User: An exposed phenylalanine sits on a helix of this target, a DUF86 domain-containing protein from Methanobacterium, and my nanobody is meant to cover it.

The target is: MTSNIFLDHILQSIDLIEDYTKDITKEEFLSTGFIHEPVIRRVKIIGESVKNMPCDFKDKYPEIPWETIANVRDVLESGDCDLDVVWETVKDEIPVLKTEILKINEVKITY

The starting nanobody is: QVQLVESGGGLVQAGGSLRLSCAASGYISSIYLIGWFRQAPGKEREGVAAMKSDNGLELYADSVKGRFTISRDKGKNTVYLQMDSLKPEDTATYYCAAFVKESDGTRYDQWGQGTQVTVSS

Predicted structure:
Amino acid sequence: MTSNIFLDHILQSIDLIEDYTKDITKEEFLSTGFIHEPVIRRVKIIGESVKNMPCDFKDKYPEIPWETIANVRDVLESGDCDLDVVWETVKDEIPVLKTEILKINEVKITY
Amino acid sequence: QVQLVESGGGLVQAGGSLRLSCAASGYISSIYLIGWFRQAPGKEREGVAAMKSDNGLELYADSVKGRFTISRDKGKNTVYLQMDSLKPEDTATYYCAAFVKESDGTRYDQWGQGTQVTVSS
């Protein structure tokens, strides 16, 4: 557990997304609600955590793609859920976010 | 190949419970995901609940989360769906399905015959 609860929520949600999607094909993800519904929920939690994180903390780590992740949540909230966008987020954006967050020294010590 | 046999369907009043069983036999070691789907007349088939074979992770559609529970026996040959707090909207044919990945990377799914669940008001 870090001193930044938003980082803890992000990492917990990433771990769940990885568990939900391990060995799952894109076709299976798109066609099965018991997979994509909990994944969408976790992506939204990640985006909310980023939006609620203090700006001065985010400014210390400009290499972390904060706005990209927050914008995915906004797209998912604003209209019909585009499952292709969710899948791309899981495969392309979430691993980058995880890698960059794990470089934060406090996270490395406690994770 | 994998063979799946469902049982446990029936007629029940709203608020009641049923437990579905899915007995798996044959070459079951290649199953990576096993679970339940349902289809009501005139509607598309939808996934209800599933379990990952390697770690037992339980997956639920939002419409059933908190009311349905998937489980398996310790031998891992039978998967159960405990359905509590049943609603008329849960009326459907319920199918057990196993998703298989063979060592050469071939993927396919195997389905049971289906069992009817009817929930009366």

How does it sit?

Advisor: Every structure and outcome here comes from computer prediction, not from experiment. With each chain numbered sequentially, that phenylalanine is target F34, surrounded by binder L33, F37, A50 and L59. The binder's CDR loops also reach the target's stretch from D19 to E28, while its framework meets target E37 and R41.

User: Assume I34M+D54S+K101R is introduced. Binder I34 in CDR1 has no steady contact, D54 in CDR2 forms a salt bridge with target K22, and K101 in CDR3 forms one with target D23. Is binding predicted to drop?

Advisor: Yes, it is predicted to drop, and no reliable pose emerges. Serine cannot replace the charge facing target K22, which may matter, though the swaps cannot be judged separately.

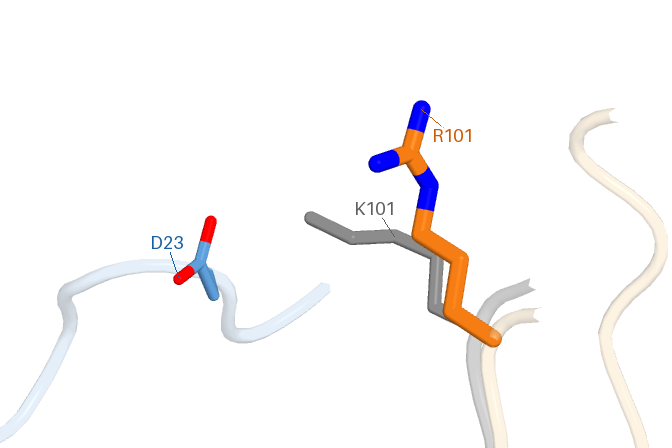
K101R near target D23, overlaid on the earlier pose, with the old side chain gray, the new one orange and target residues blue. In every panel, a dashed line is a polar contact in that particular model; the text follows the consensus of the predictions, so the two can differ.

User: Would F99M+K101R make the binder better? F99 in CDR3 only grazes target E28, and K101 pairs with target D23.

Advisor: Probably not; it looks far worse, with no dependable placement. Arginine keeps the charge and F99 touches little, so the contacts do not explain a loss this large.

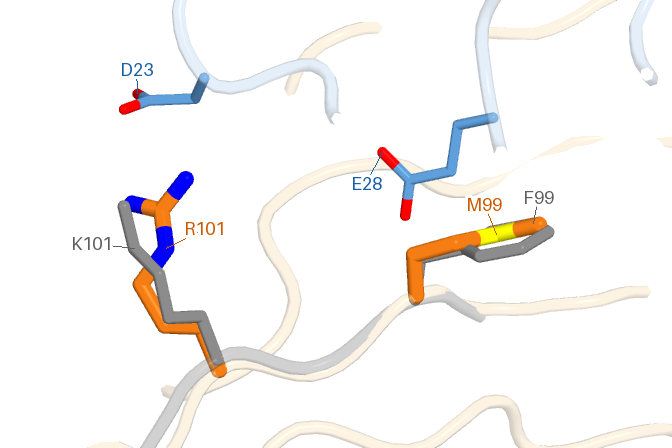
F99M and K101R overlaid on the earlier pose, beside target D23 and E28.

User: Does K52V+L57I make the binder stick better? In CDR2, K52 hydrogen-bonds to the backbone of target D19 and K22 and lies against I24, while L57 rests on target D19 and Y20.

Advisor: No, predicted binding is much worse and the pose is uncertain. Valine is short and has no side-chain hydrogen-bond donor, so it plausibly gives up the hold on that backbone.

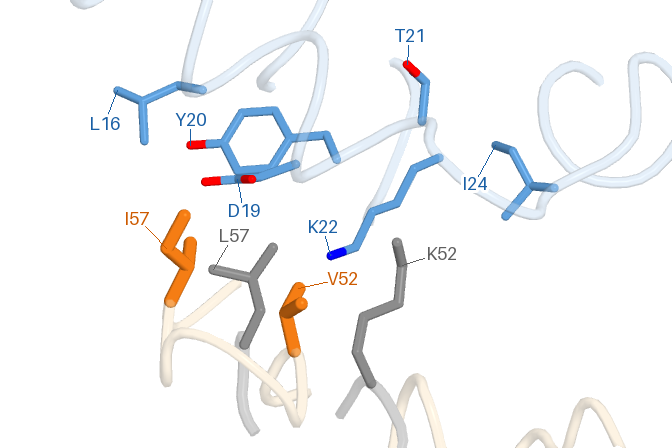
K52V and L57I with target L16, D19, Y20, K22 and I24.

User: How would you describe the impact of A50L+K101R? A50 in CDR2 touches target F34, and K101 has its bridge to target D23.

Advisor: Strongly negative, most likely, with no clear docking. Leucine may crowd target F34, but K101R appears in other failing variants and could share the blame.

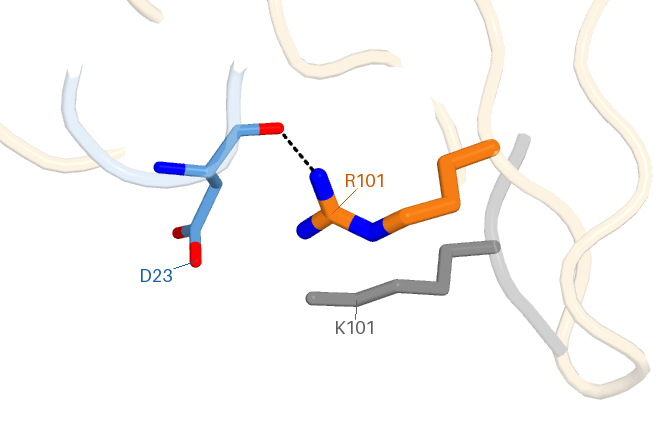
K101R beside target D23.

User: Relative to the working design, still the starting one, is L59F+R107S tighter or looser? L59 in CDR2 contacts target Y20 and F34. R107 in CDR3 hydrogen-bonds to the backbone of target D23 and leans on T25.

Advisor: Much looser, by prediction, and it finds no settled position. Another ring may not fit between the target's aromatics, and serine probably cannot reach the backbone that arginine holds.

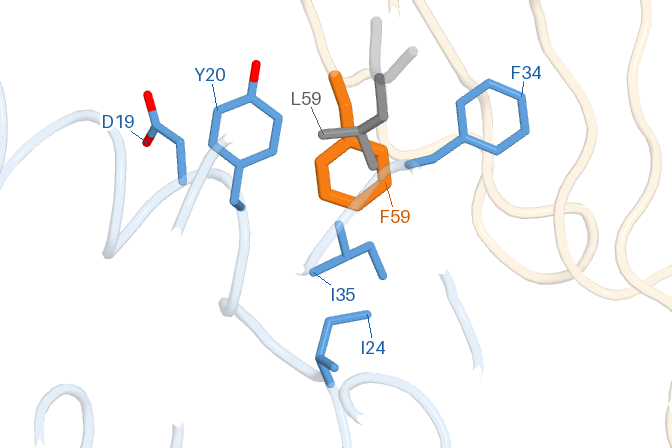
L59F among target Y20, F34 and I35.

User: Assume Y32K+D54S+L57H goes in. Y32 in CDR1 hydrogen-bonds to target E28, D54 pairs with target K22, and L57 covers target D19 and Y20. Is binding predicted to fall?

Advisor: Yes, steeply, leaving no trustworthy pose. The variant removes a ring, a negative charge and a nonpolar contact together, and any of those losses could be responsible.

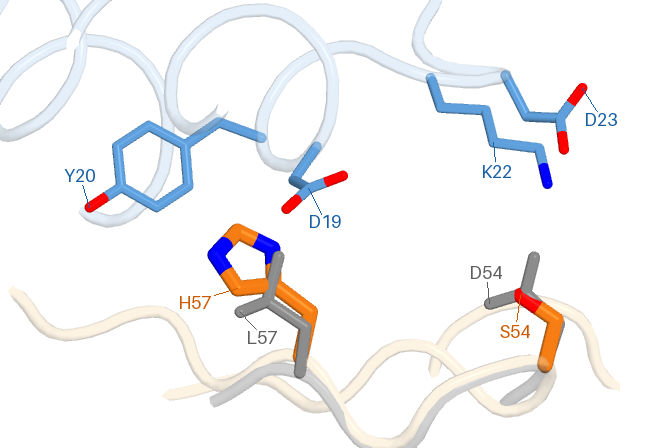
L57H and D54S overlaid on the earlier pose, near target D19, Y20, K22 and D23.

User: Would Y32S+L33Y+R107Y improve the binder? Y32 bonds to target E28, its CDR1 neighbor L33 touches target F34, and R107 meets target D23 and T25.

Advisor: Probably not; it looks worse, and its placement is unresolved. Tyrosine may be too bulky beside target F34, and losing R107 takes a positive charge away from an acidic patch.

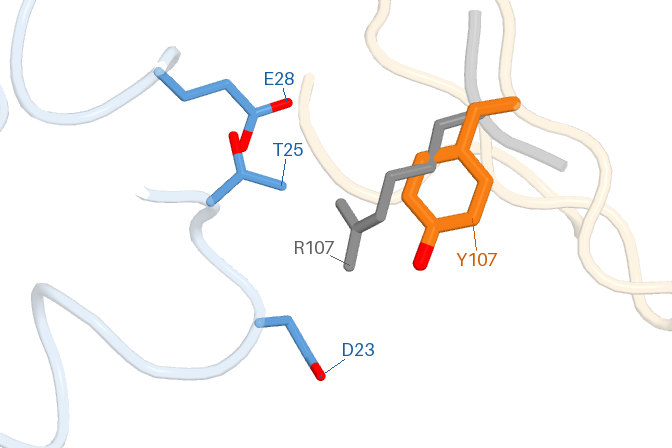
R107Y overlaid on the earlier pose, by target D23, T25 and E28.

User: Does L59W+R107E strengthen binding? L59 lies against target Y20 and F34, and R107 holds the backbone of target D23.

Advisor: No, it is predicted to weaken binding greatly, with no convincing complex. Tryptophan could worsen any crowding at 59, while target D23 and E28 would be expected to repel glutamate.

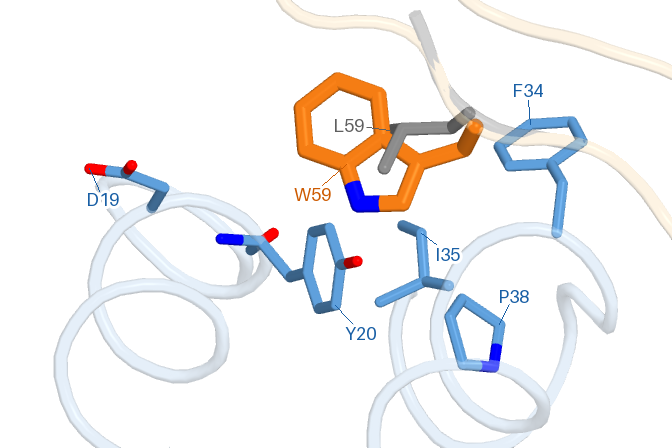
L59W among target Y20, F34, I35 and P38.

User: What impact would Y32S+K101P have? Those binder residues currently engage target E28 and D23, respectively.

Advisor: Very negative, most likely, and no firm pose results. Proline cannot form the salt bridge and may distort CDR3, while serine offers much less surface than tyrosine.

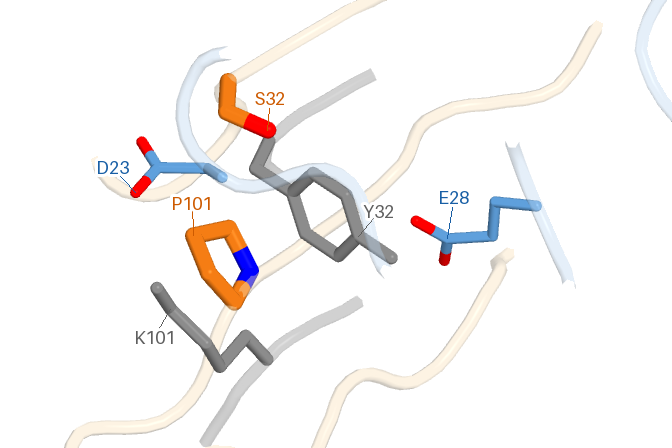
Y32S and K101P with target D23 and E28.

User: Is K52R+D109N tighter or looser than the working design? K52 holds the backbone of target D19 and K22 and touches I24. D109 in CDR3 has no steady partner.

Advisor: Tighter, as predicted, so this becomes the working design. R52 bonds to the backbone of target K22, lies against that residue despite their like charges, and forms a salt bridge with target D23. N109 brushes target E28, binder F99 settles onto E28, and L59 gains target I35.

Arginine's broad, donor-rich tip may suit this loop, and neutralizing D109 may ease repulsion from E28. Neither swap can be credited alone.

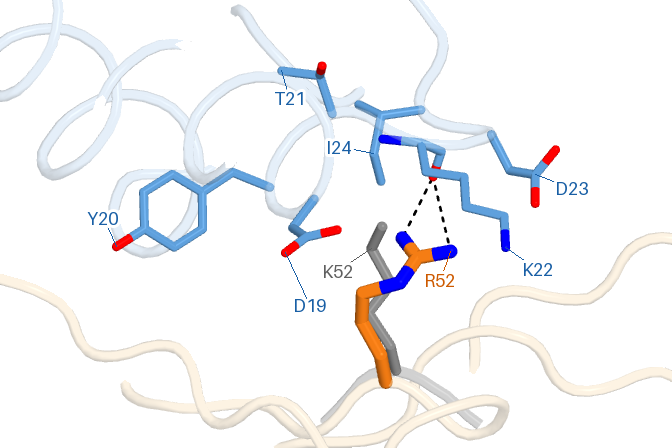
K52R beside the target stretch from D19 to I24.

User: Assume L59S+V100I is added. L59 now touches target Y20, F34 and I35, while V100 in CDR3 makes no steady contact. Is binding predicted to drop?

Advisor: No, it is predicted to rise, and both swaps are kept. S59 still touches target Y20 and adds a hydrogen bond to the backbone of target F34. Binder K65 comes to rest on target R41, while I100 has no lasting contact.

A small polar residue may let the surfaces approach more closely, which fits the poor showing of variants with large rings at 59. An indirect contribution from I100 remains possible.

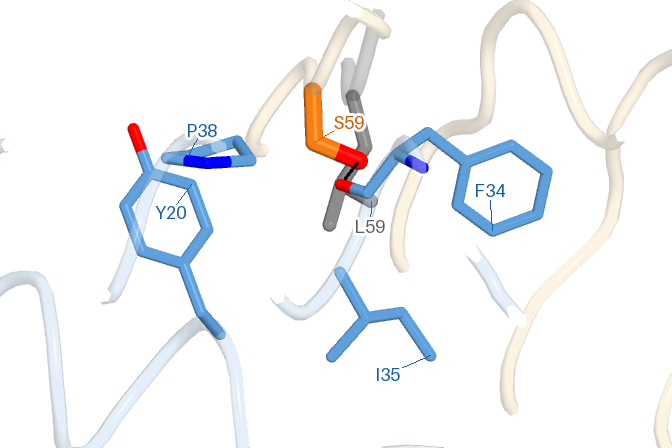
L59S with target Y20, F34, I35 and P38.

User: Would R52H+R107Y be an improvement? R52 now bonds to the backbone of target D19 and K22 and pairs with D23. R107 still meets target D23 and T25.

Advisor: Probably not; it looks far worse and lacks a reliable pose. Both replacements are shorter and largely uncharged, so the binder presumably loses reach and attraction around target D23.

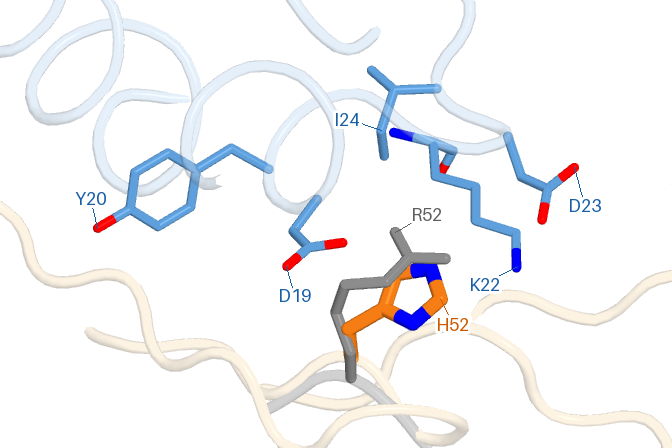
R52H overlaid on the earlier pose, near target D19, K22 and D23.

User: Does A50R+R52K help it stick? A50 sits against target F34, and R52 engages target D19, K22 and D23.

Advisor: No, modelled binding is much worse, with no definite placement. Lysine at 52 docks in the starting design, so suspicion falls more on forcing a long, charged arginine against target F34, though the reversal may also cost something.

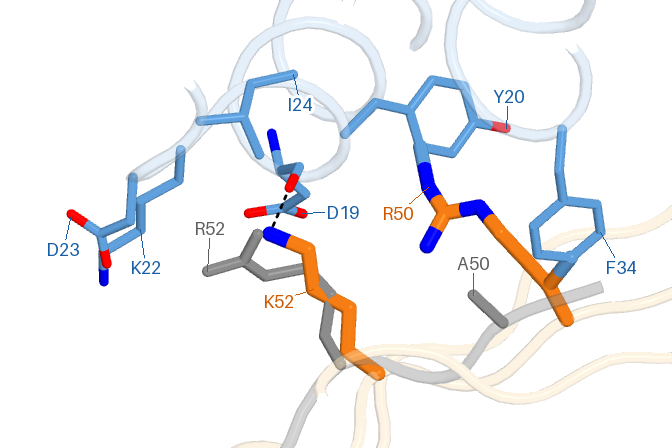
A50R and R52K with target D19, K22, D23 and F34.

User: How would you describe the effect of Y32F+S53I+L57V? Y32 now rests on target D23 besides bonding to E28. S53 in CDR2 has no steady contact, and L57 covers target D19 and Y20.

Advisor: Positive, most likely, and all three join the working design. F32 keeps target D23 but loses the bond to E28, V57 keeps target D19 and Y20, and I53 has no regular partner.

Elsewhere, binder G47 gains a backbone-to-backbone hydrogen bond with target F34, N55 bonds to target D19, and R52 moves against D19. R52 loses its salt bridge to target D23, and R107 leaves target T25. The gain may come from a small reseating of the binder, with no single swap established as the cause.

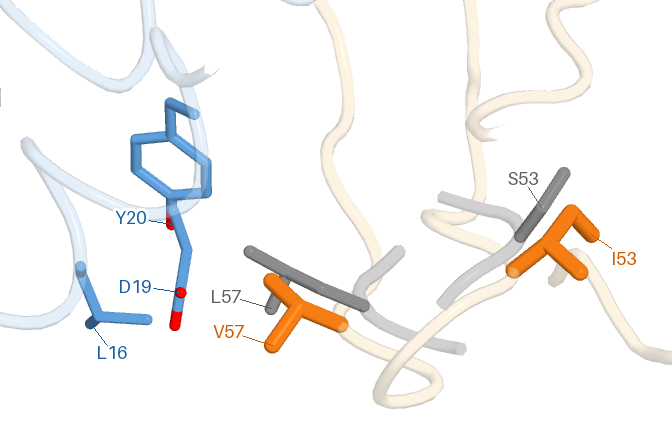
L57V and S53I near target L16, D19 and Y20.

User: Compared with that working design, is L33K+G35T tighter or looser? Both binder residues are in CDR1, where L33 presses on target F34 and G35 just grazes it.

Advisor: Far looser in the prediction, with the docking uncertain. Lysine brings charge to a nonpolar contact, and threonine probably fills space that the target's ring needs.

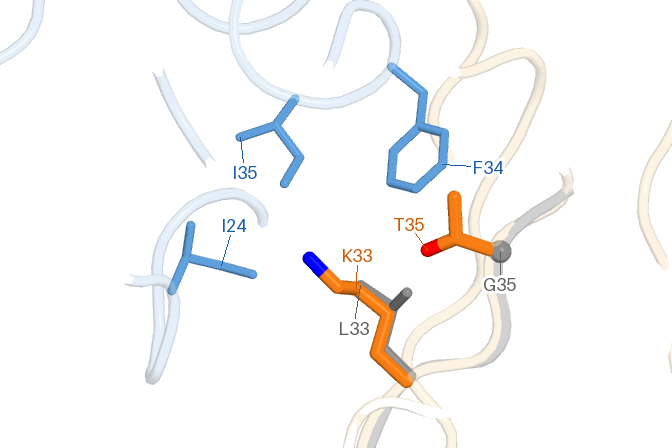
L33K and G35T overlaid on the earlier pose, by target I24, F34 and I35.

User: Assume F99W+N109S is introduced. F99 now lies against target I24 and E28, and N109 hydrogen-bonds to E28. Is binding predicted to drop?

Advisor: Yes, sharply, and no credible pose remains. Tryptophan may be too large for this spot, and serine may fall short of target E28.

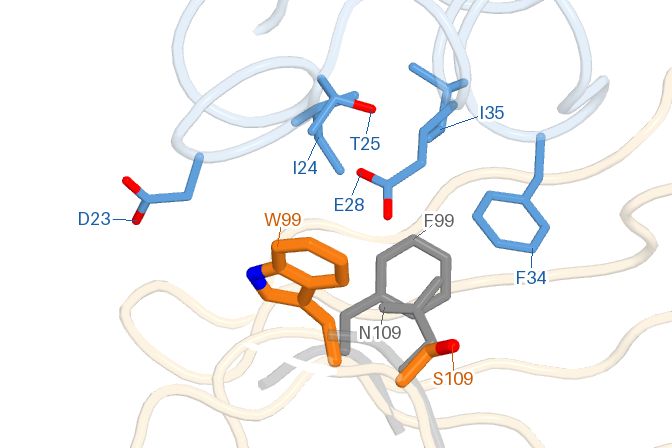
F99W and N109S overlaid on the earlier pose, near target I24, E28 and F34.

User: Which design comes out best, and what does this target want?

Advisor: The best carries Y32F+K52R+S53I+L57V+L59S+V100I+D109N. It is predicted to bind far better than the start, with a confidently modelled interface.

Its sequence is: QVQLVESGGGLVQAGGSLRLSCAASGYISSIFLIGWFRQAPGKEREGVAAMRIDNGVESYADSVKGRFTISRDKGKNTVYLQMDSLKPEDTATYYCAAFIKESDGTRYNQWGQGTQVTVSS

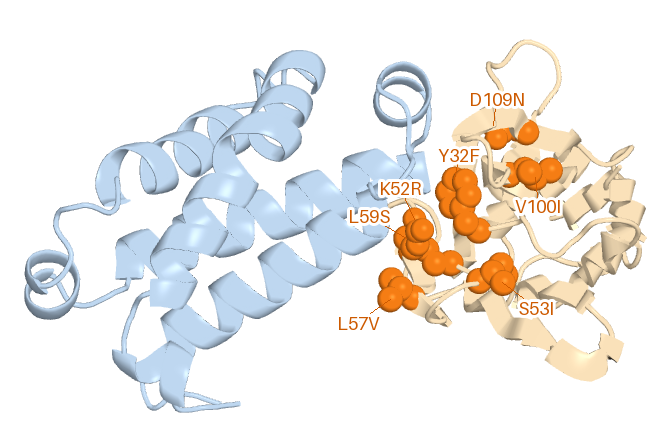
The final complex, with the target pale blue, the binder pale orange and side chains that differ from the start as orange spheres.

The predictions favor a snug, nonpolar seat for target F34, made from binder L33, F37 and A50, with G35 left small. Binder G47 and a small polar S59 bond to that target residue's backbone, and a compact V57 covers target D19 and Y20.

Along the target's loop, they favor a long positive donor at binder 52, with arginine in the best design. Binder D54 pairs with target K22, N55 bonds to target D19, and K101 and R107 serve target D23 and E28. Phenylalanines at binder 32 and 99 supply packing, neutral N109 bonds to target E28, and framework D62 pairs with target R41.

Because the swaps come in groups, the warnings are inferences. The predictions argue against bulk or charge around target F34, large rings at binder 59, shorter side chains at 52, and removing the charges at 54, 101 or 107. Even the conservative K101R appears only in variants predicted to bind worse.